The target was a DUF4240 domain-containing protein from Bacillota.

Target sequence: MFKNSFWGILKKGDWNNENEDQVFEPILQFLIDHNDKYIFDFHDLMSEFLYQLDRKEILEHSIHQNQVSDEDFLNQRAYVLTNGNKYYHDIISLIKPMDGELKCPKLLTLPAKAWSLKNKKPIEKYPHTPKYNIKTKSNTKYW

Starting binder sequence: MTPKEFVAQGEAALRAQGYPEEESLDRLLLYILDKMYELRQAGLEDSEDYKFYSSAGRRARARLQKVIERLEREEEQQ

Co-folded model of the target and the binder:
Amino acid sequence: MFKNSFWGILKKGDWNNENEDQVFEPILQFLIDHNDKYIFDFHDLMSEFLYQLDRKEILEHSIHQNQVSDEDFLNQRAYVLTNGNKYYHDIISLIKPMDGELKCPKLLTLPAKAWSLKNKKPIEKYPHTPKYNIKTKSNTKYW
Amino acid sequence: MTPKEFVAQGEAALRAQGYPEEESLDRLLLYILDKMYELRQAGLEDSEDYKFYSSAGRRARARLQKVIERLEREEEQQ
């Protein structure tokens, strides 16, 4: 899967919907129409972008941060991806600050949820380990 | 070599490896950001190398933004 395909898949979301579960429904429907490998490749790319955003300078450049936990920073990085390719590059280049009040934890489970719906199996049975470790401070070069 | 030439040659090399236009510029930009980070950690923000990569980074980012905007427009027309 090319990186531009990842951004194209996320753009399918109904990002203005007040019901957060309905925001992701078009993305889920698109993913379940593909084989398992496609879903796993989507997850690998998500993990790569989250890993690239795992940088001390991005956290230090951010606004509205107060005693941010590692989990909070991960959820803030997920929010950045939901705003698209351009915004991602604005953040990683330190052109724009990340906003610590903005989080999207539901993005993180989206690949496993798509797989679960497609295969009619419990989400806990999701078999794929993404290519990159997304836990905060895993990108040790930048910490 | 000038920052303009560096960006053009770097993109061309990545395209020759089979990466599409957007991904080539993304990979090139990340490489430039890495070099700038290493120089900042070494206290070399005033160095000629840092000025070179800063100029190359601005150029690569501008080209990448134009490509992203074009791809988004093409997607909206489908």
């Amino acid at each position: 899967m090319f990186k531009n395909s990842f951004w194209g898949i996320l753009k399918k979301g109904d990002w203005n919907n007040e019901n957060e579960d309905q925001v992701f429904e078009p993305i889920l429907q698109f993913l379940i129409d593909h084989n398992d490998k496609y879903i796993f490749d989507f997850h690998d790319l998500m993990s790569e972008f989250l890993y690239q955003l795992d940088r001390k300078e991005i956290l230090e450049h951010s606004i509205h941060q107060n005693q941010v936990s590692d989990e909070d920073f991960l959820n803030q990085r997920a929010y950045v991806l939901t705003n698209g390719n351009k915004y991602y590059h604005d953040i990683i280049s330190l052109i724009k600050p990340m906003d610590g009040e903005l989080k999207c934890p539901k993005l993180l489970t989206l690949p496993a949820k798509a797989w679960s719906l497609k295969n009619k199996k419990p989400i806990e049975k999701y078999p794929h380990t993404p290519k990159y470790n997304i836990k905060t401070k895993s990108n040790t070069k930048y910490w | 070599m000038t920052p303009k030439e560096f960006v053009a040659q770097g993109e061309a090399a990545l395209r020759a490896q089979g990466y599409p236009e957007e991904e080539s510029l993304d990979r090139l930009l990340l490489y430039i950001l890495d070099k700038m980070y290493e120089l900042r950690q070494a206290g070399l923000e005033d160095s000629e190398d840092y000025k070179f990569y800063s100029s190359a980074g601005r150029r690569a980012r501008a080209r990448l933004q134009k490509v992203i905007e074009r791809l988004e427009r093409e997607e909206e027309q489908q």

All structures and outcomes below reflect a computational prediction of the interface, and none was measured in a laboratory.

## Mutant 1: Y37M

With Y37M, in helix 2 of the binder, the modelled interface deteriorated, and the starting design was retained. The tyrosine had rested against target residues E57, K141 and Y142 and hydrogen-bonded to the K141 backbone. Methionine kept only the Y142 contact, and binder E38 lost its salt bridge to target K141. New packing by binder L30 and D34 apparently could not make up for these losses.

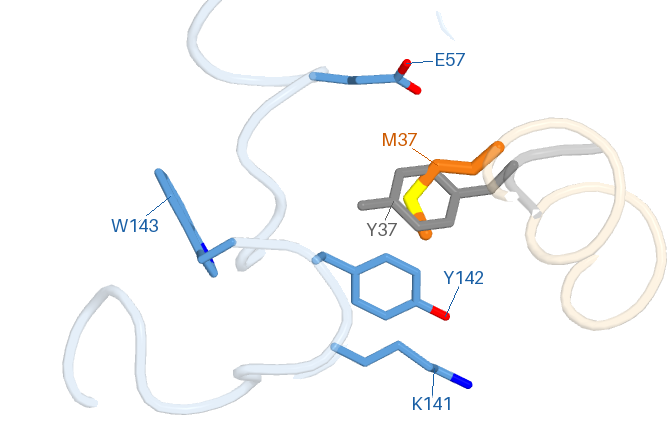
Y37M, with the old side chain in gray, the new one in orange and target residues E57, K141, Y142 and W143 in blue. Dashes in these pictures mark polar contacts in a single prediction; the discussion ignores those that don't recur across predictions.

## Mutant 2: E69D

The helix 3 edit E69D improved the modelled interface and was carried forward. Glutamate had only grazed target K86, whereas aspartate formed a salt bridge with it. The shorter side chain probably held the same negative charge in a better place, outweighing the loss of the salt bridge between binder E76 and target K11.

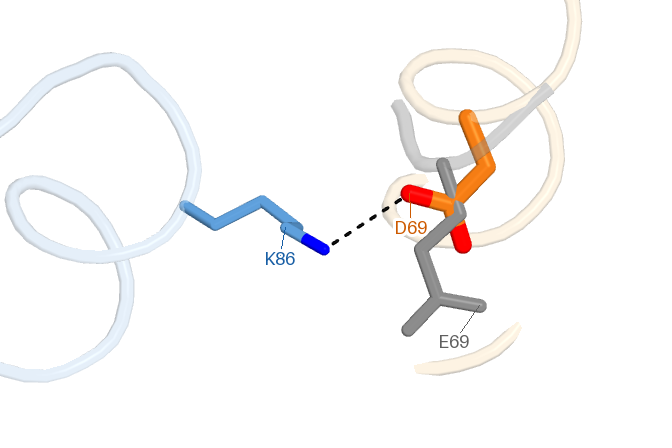
E69D beside target residue K86.

## Mutant 3: Q65Y

Q65Y, also in helix 3, made the modelled interface deteriorate relative to the best design so far. Glutamine had made marginal contact with target K86 and D90. The mutant docked differently, with the tyrosine against target K11, N83 and G84, so the result probably reflected the whole rearrangement. The mutant was set aside.

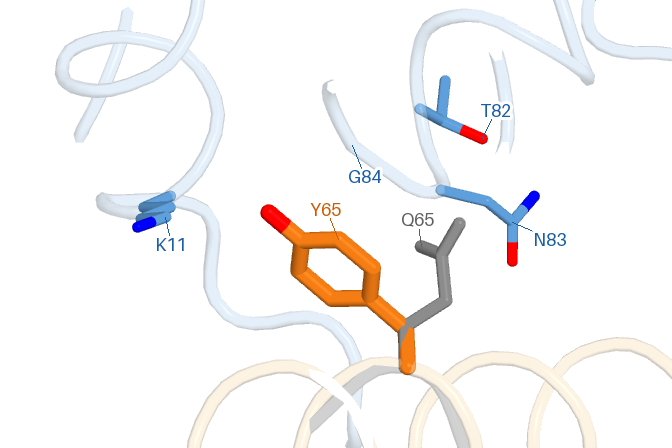
Q65Y with target K11, T82, N83 and G84, the old binder overlaid on the new pose.

## Mutant 4: I68Y

The modelled interface deteriorated with I68Y in helix 3, and isoleucine was kept. It had sat against target N85 and K86. The binder now adopted another pose, in which tyrosine met target K86 and Y87 and hydrogen-bonded to K96. The aromatic ring may have been a poor fit for the surface that isoleucine had occupied.

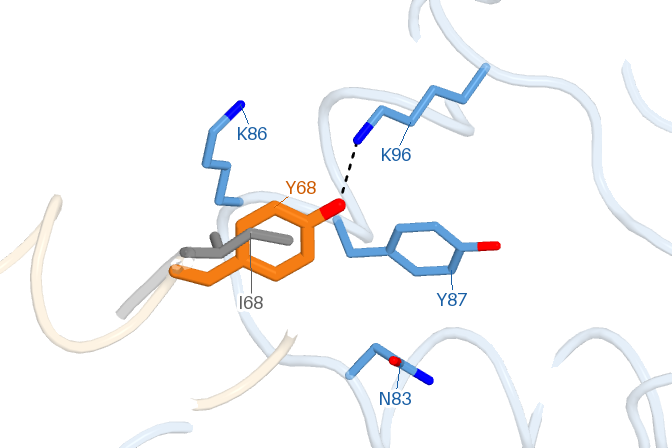
I68Y with target N83, K86, Y87 and K96, the old binder overlaid on the new pose.

## Mutant 5: D26E

D26E lengthened an acidic side chain in helix 2, and the modelled interface deteriorated sharply. Aspartate had combined a salt bridge to target K3 with a hydrogen bond to target H89. Glutamate touched both and kept the salt bridge, but the hydrogen bond disappeared, as did the contact between binder L30 and target Q52. Aspartate, which was retained, seemed to have the length needed to bond with both partners.

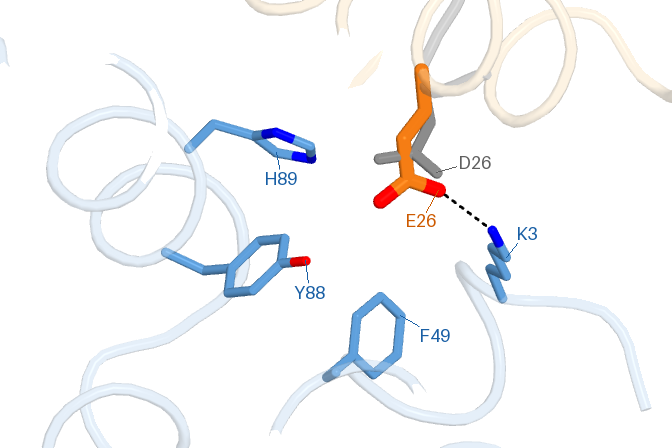
D26E among target residues K3, F49, Y88 and H89.

## Mutant 6: P20S, K66E and E75R

The loop edit P20S was combined with K66E and E75R in helix 3. The modelled interface deteriorated greatly, and none of them was kept. Serine lost the proline's contact with target F2, binder E66 gained a hydrogen bond to target N16, and binder R75 lacked the glutamate's faint contact with target N4 and G8. The pose shifted, separating binder E22 from target N85 and binder E23 and R27 from target K3. No single edit could be blamed.

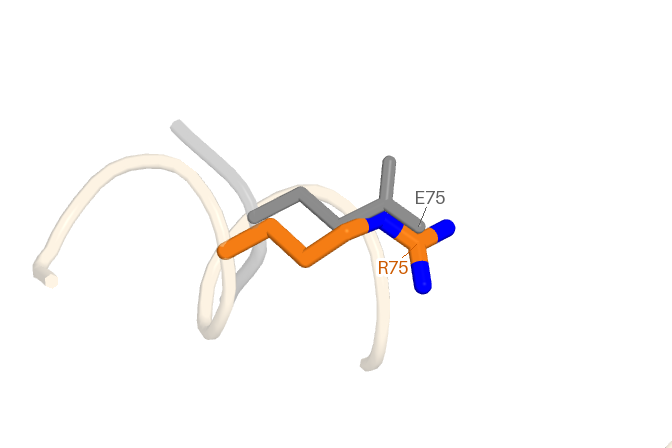
E75R, the old binder overlaid on the new pose, with no target residue near enough to draw.

## Mutant 7: E23W

E23W, in helix 2, left the modelled interface essentially unchanged and was not adopted. Like glutamate, tryptophan lay against target K3, and it also reached target L45, while binder D26 gained packing against K3. The extra hydrophobic contact brought no evident benefit, although the site accommodated the bulk.

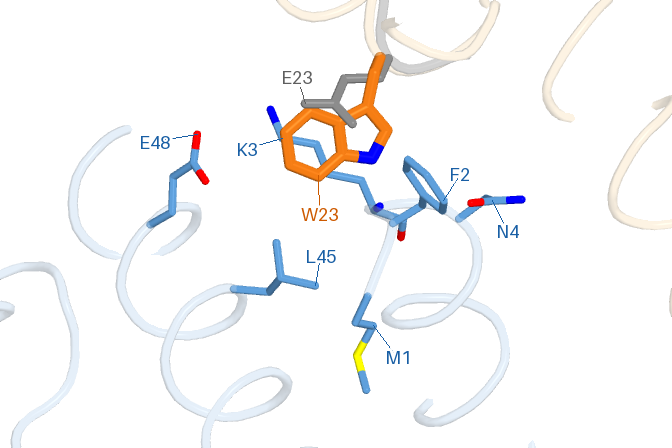
E23W with target residues M1, F2, K3, N4, L45 and E48.

## Mutant 8: Q41N

After Q41N in helix 2, the modelled interface deteriorated severely, and the edit was dropped. Glutamine had only brushed target E57. Asparagine hydrogen-bonded to target N66, with the binder placed differently on the target. The weak original contact did not explain why so small an edit altered the pose.

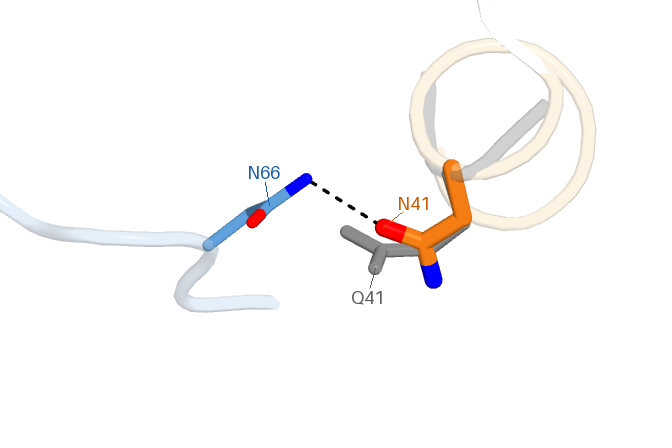
Q41N with target N66, the old binder overlaid on the new pose.

## Mutant 9: R40F

The helix 2 edit R40F caused a large deterioration of the modelled interface, so arginine stayed. It had formed a salt bridge with target E57, which phenylalanine scarcely reached. A nonpolar ring offers a carboxylate neither an opposite charge nor a good hydrogen-bond donor, making the lost pairing the likely cause.

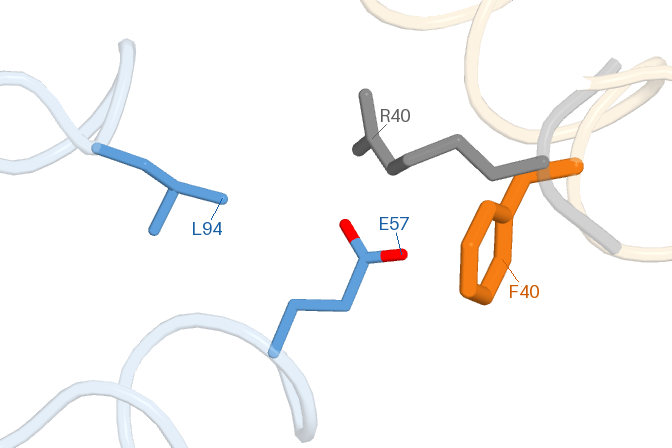
R40F near target residues E57 and L94.

## Mutant 10: E23D

With E23D in helix 2, the modelled interface improved greatly, and the edit joined E69D in the best design so far. Glutamate had merely leaned on target K3, while aspartate kept that contact and added a salt bridge. Neighboring binder E22 also settled against target N4 and hydrogen-bonded to its backbone. Since tryptophan had made little difference here, a well-placed charge appeared to matter more than contact area.

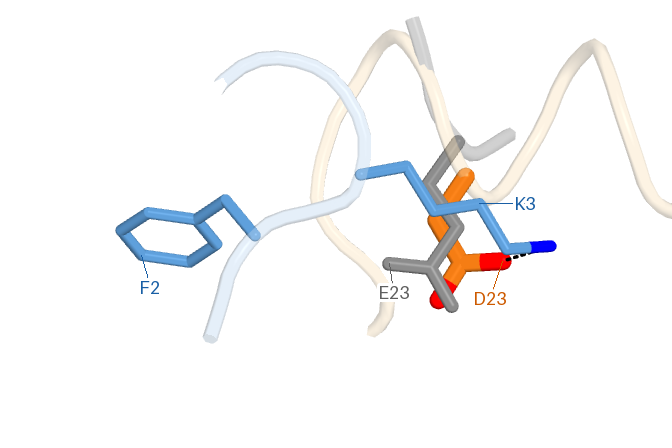
E23D beside target residues F2 and K3.

## Mutant 11: K4E, R58E and Q65Y

Together, K4E in helix 1 and R58E and Q65Y in helix 3 improved the modelled interface, and all were carried forward. Binder positions 4 and 58 had no lasting contact with the target before or after. At position 65, glutamine had rested on target K86. Tyrosine lay against K86 and H89 and hydrogen-bonded to the target's D90 side chain and the backbone of K86 and D90. Binder R61 also gained a hydrogen bond to target S93.

The tyrosine offered the most visible explanation, but Q65Y alone had been unfavorable in mutant 3, in another pose. Its value may have depended on binder D23, acquired since then, or on the accompanying charge reversals.

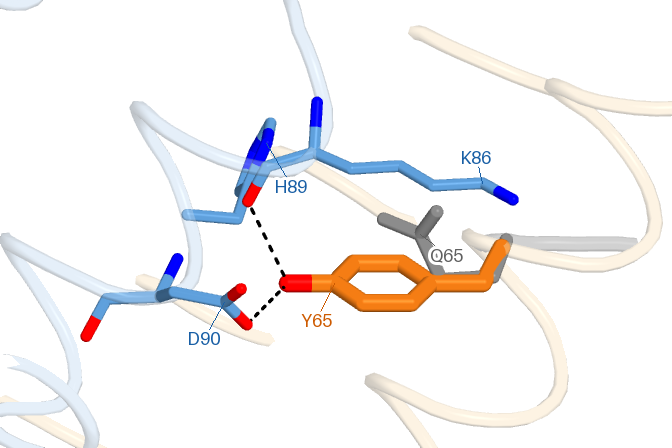
Q65Y with target residues K86, H89 and D90.

## Mutant 12: P20F, L30S and Y65Q

When P20F in the loop, L30S in helix 2 and the reversion Y65Q in helix 3 were combined, the modelled interface deteriorated markedly. Phenylalanine did not preserve the proline's contact with target F2, serine hardly reached the leucine's partner, target Q52, and glutamine kept only packing against target K86. Binder E22 and D23 also lost contacts around target K3 and N4. The separate costs could not be resolved, and all the edits were discarded.

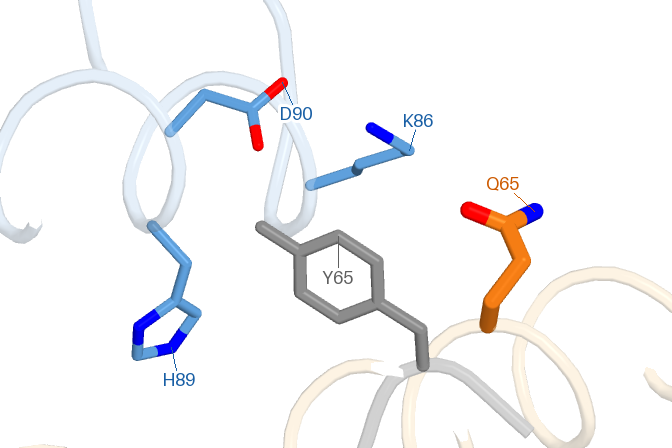
Y65Q with target residues K86, H89 and D90.

## Mutant 13: Q41K

The modelled interface held level with Q41K in helix 2, and glutamine was retained. Its slight contact with target E57 vanished, and lysine found no stable partner despite its complementary charge. That contact therefore seemed dispensable, suggesting that the cost of Q41N had come from the altered pose.

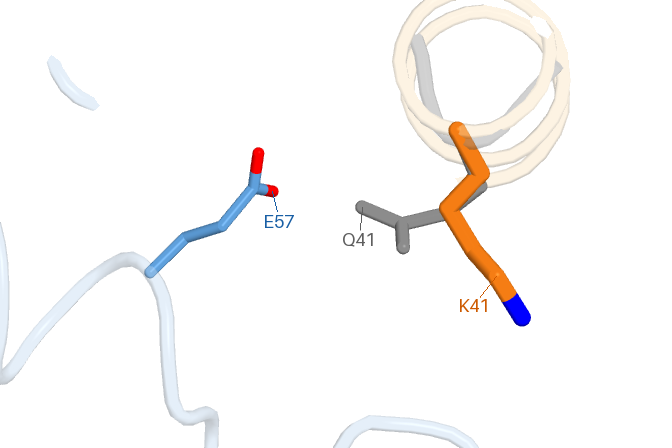
Q41K near target residue E57.

## Mutant 14: Y37H

Y37H, in helix 2, made no appreciable difference to the modelled interface and was not kept. Histidine gave up the tyrosine's packing and backbone hydrogen bond with target K141, but stayed against target Y142 and hydrogen-bonded to target E57. Methionine, tried in an earlier background, had lost both K141 and E57. A polar ring able to span E57 and Y142 may thus have been sufficient.

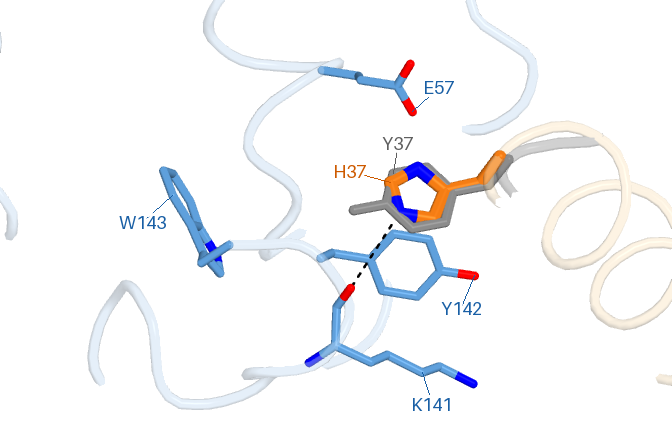
Y37H among target residues E57, K141, Y142 and W143.

## Mutant 15: L33A

L33A trimmed a helix 2 side chain, and the modelled interface deteriorated. Leucine had covered target I92 and S93, whereas alanine only skimmed target R55 and I92. Farther along the helix, binder E22 lost its hold on target K3 and N4, and binder D23 exchanged its K3 salt bridge for a backbone hydrogen bond, although binder D26 gained packing. Lost hydrophobic contact probably contributed, and leucine stayed.

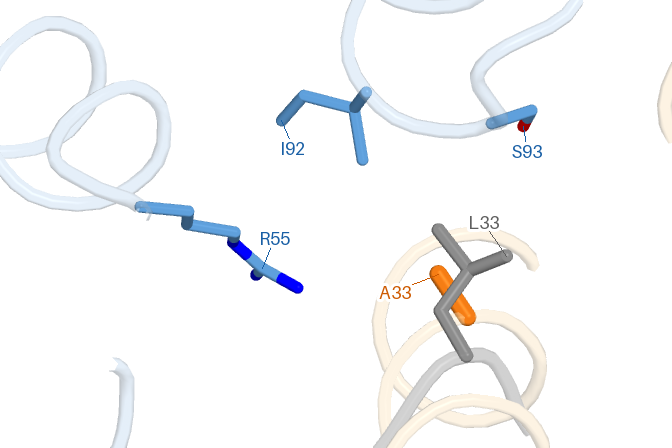
L33A with target residues R55, I92 and S93.

## Mutant 16: I68M

I68M, in helix 3, led the modelled interface to deteriorate and was rejected. Methionine touched target N85 and K86 just as isoleucine had, so the local contacts gave no explanation. Elsewhere, binder D26 gained packing, but binder E22 lost contact with target K3 and N4, and binder D23 lost its salt bridge. Given the result with tyrosine as well, the compact, branched isoleucine may have seated the binder better.

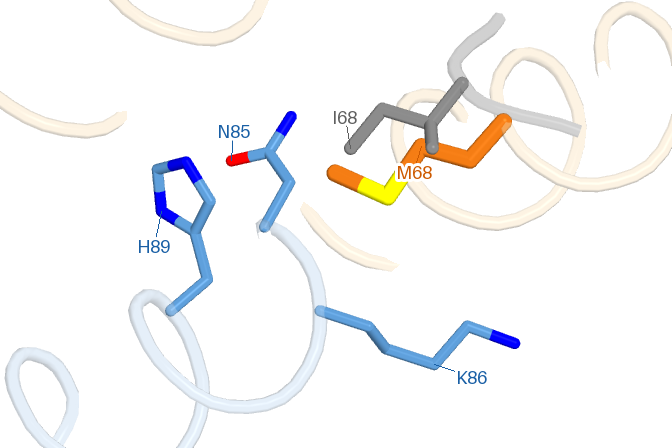
I68M with target residues N85, K86 and H89.

## The overall best design

The best design was mutant 11, which carried K4E, E23D, R58E, Q65Y and E69D. Its modelled interface was greatly improved over the start and was predicted with confidence.

Final binder sequence: MTPEEFVAQGEAALRAQGYPEEDSLDRLLLYILDKMYELRQAGLEDSEDYKFYSSAGERARARLYKVIDRLEREEEQQ

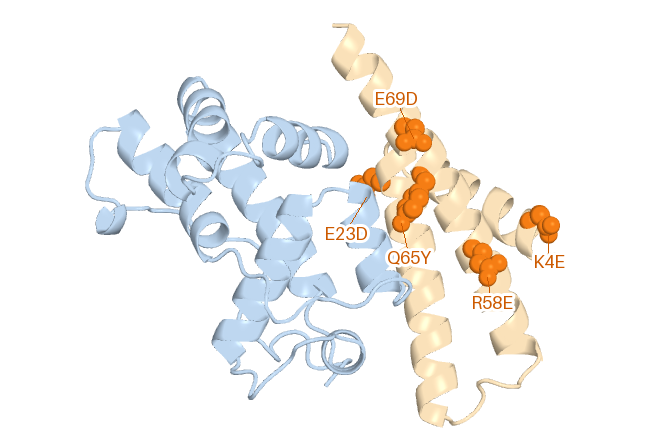
The final complex, with the target in pale blue, the binder in pale orange and side chains that differ from the start as orange spheres.

## What the predictions favored

The predictions favored a binder that met the target's lysines with well-placed acids. Aspartate outperformed glutamate at binder positions 23 and 26, facing target K3, and at 69, facing target K86. Binder D34 and E38 paired with target K141, and binder E72 with target K11, although these positions were never varied. Opposite target E57, arginine at binder position 40 was strongly preferred to phenylalanine.

Among these charges, the favored packing came from leucine at binder position 33 against target I92 and S93, isoleucine at 68 against target N85 and K86, and tyrosine or histidine at 37 between target E57 and Y142. Tyrosine at 65 suited target K86, H89 and D90, but was favored only alongside other edits. Binder P20 and L30 appeared worth preserving, on the weaker evidence of combined edits.

The changes to avoid, according to the predictions, were lengthening the acid at binder position 26, shrinking 33 to alanine, removing the salt bridge at 40, and placing methionine at 37, asparagine at 41, or tyrosine or methionine at 68. Every mutant that moved the binder from its pose had a poorer modelled interface, even when it formed new contacts.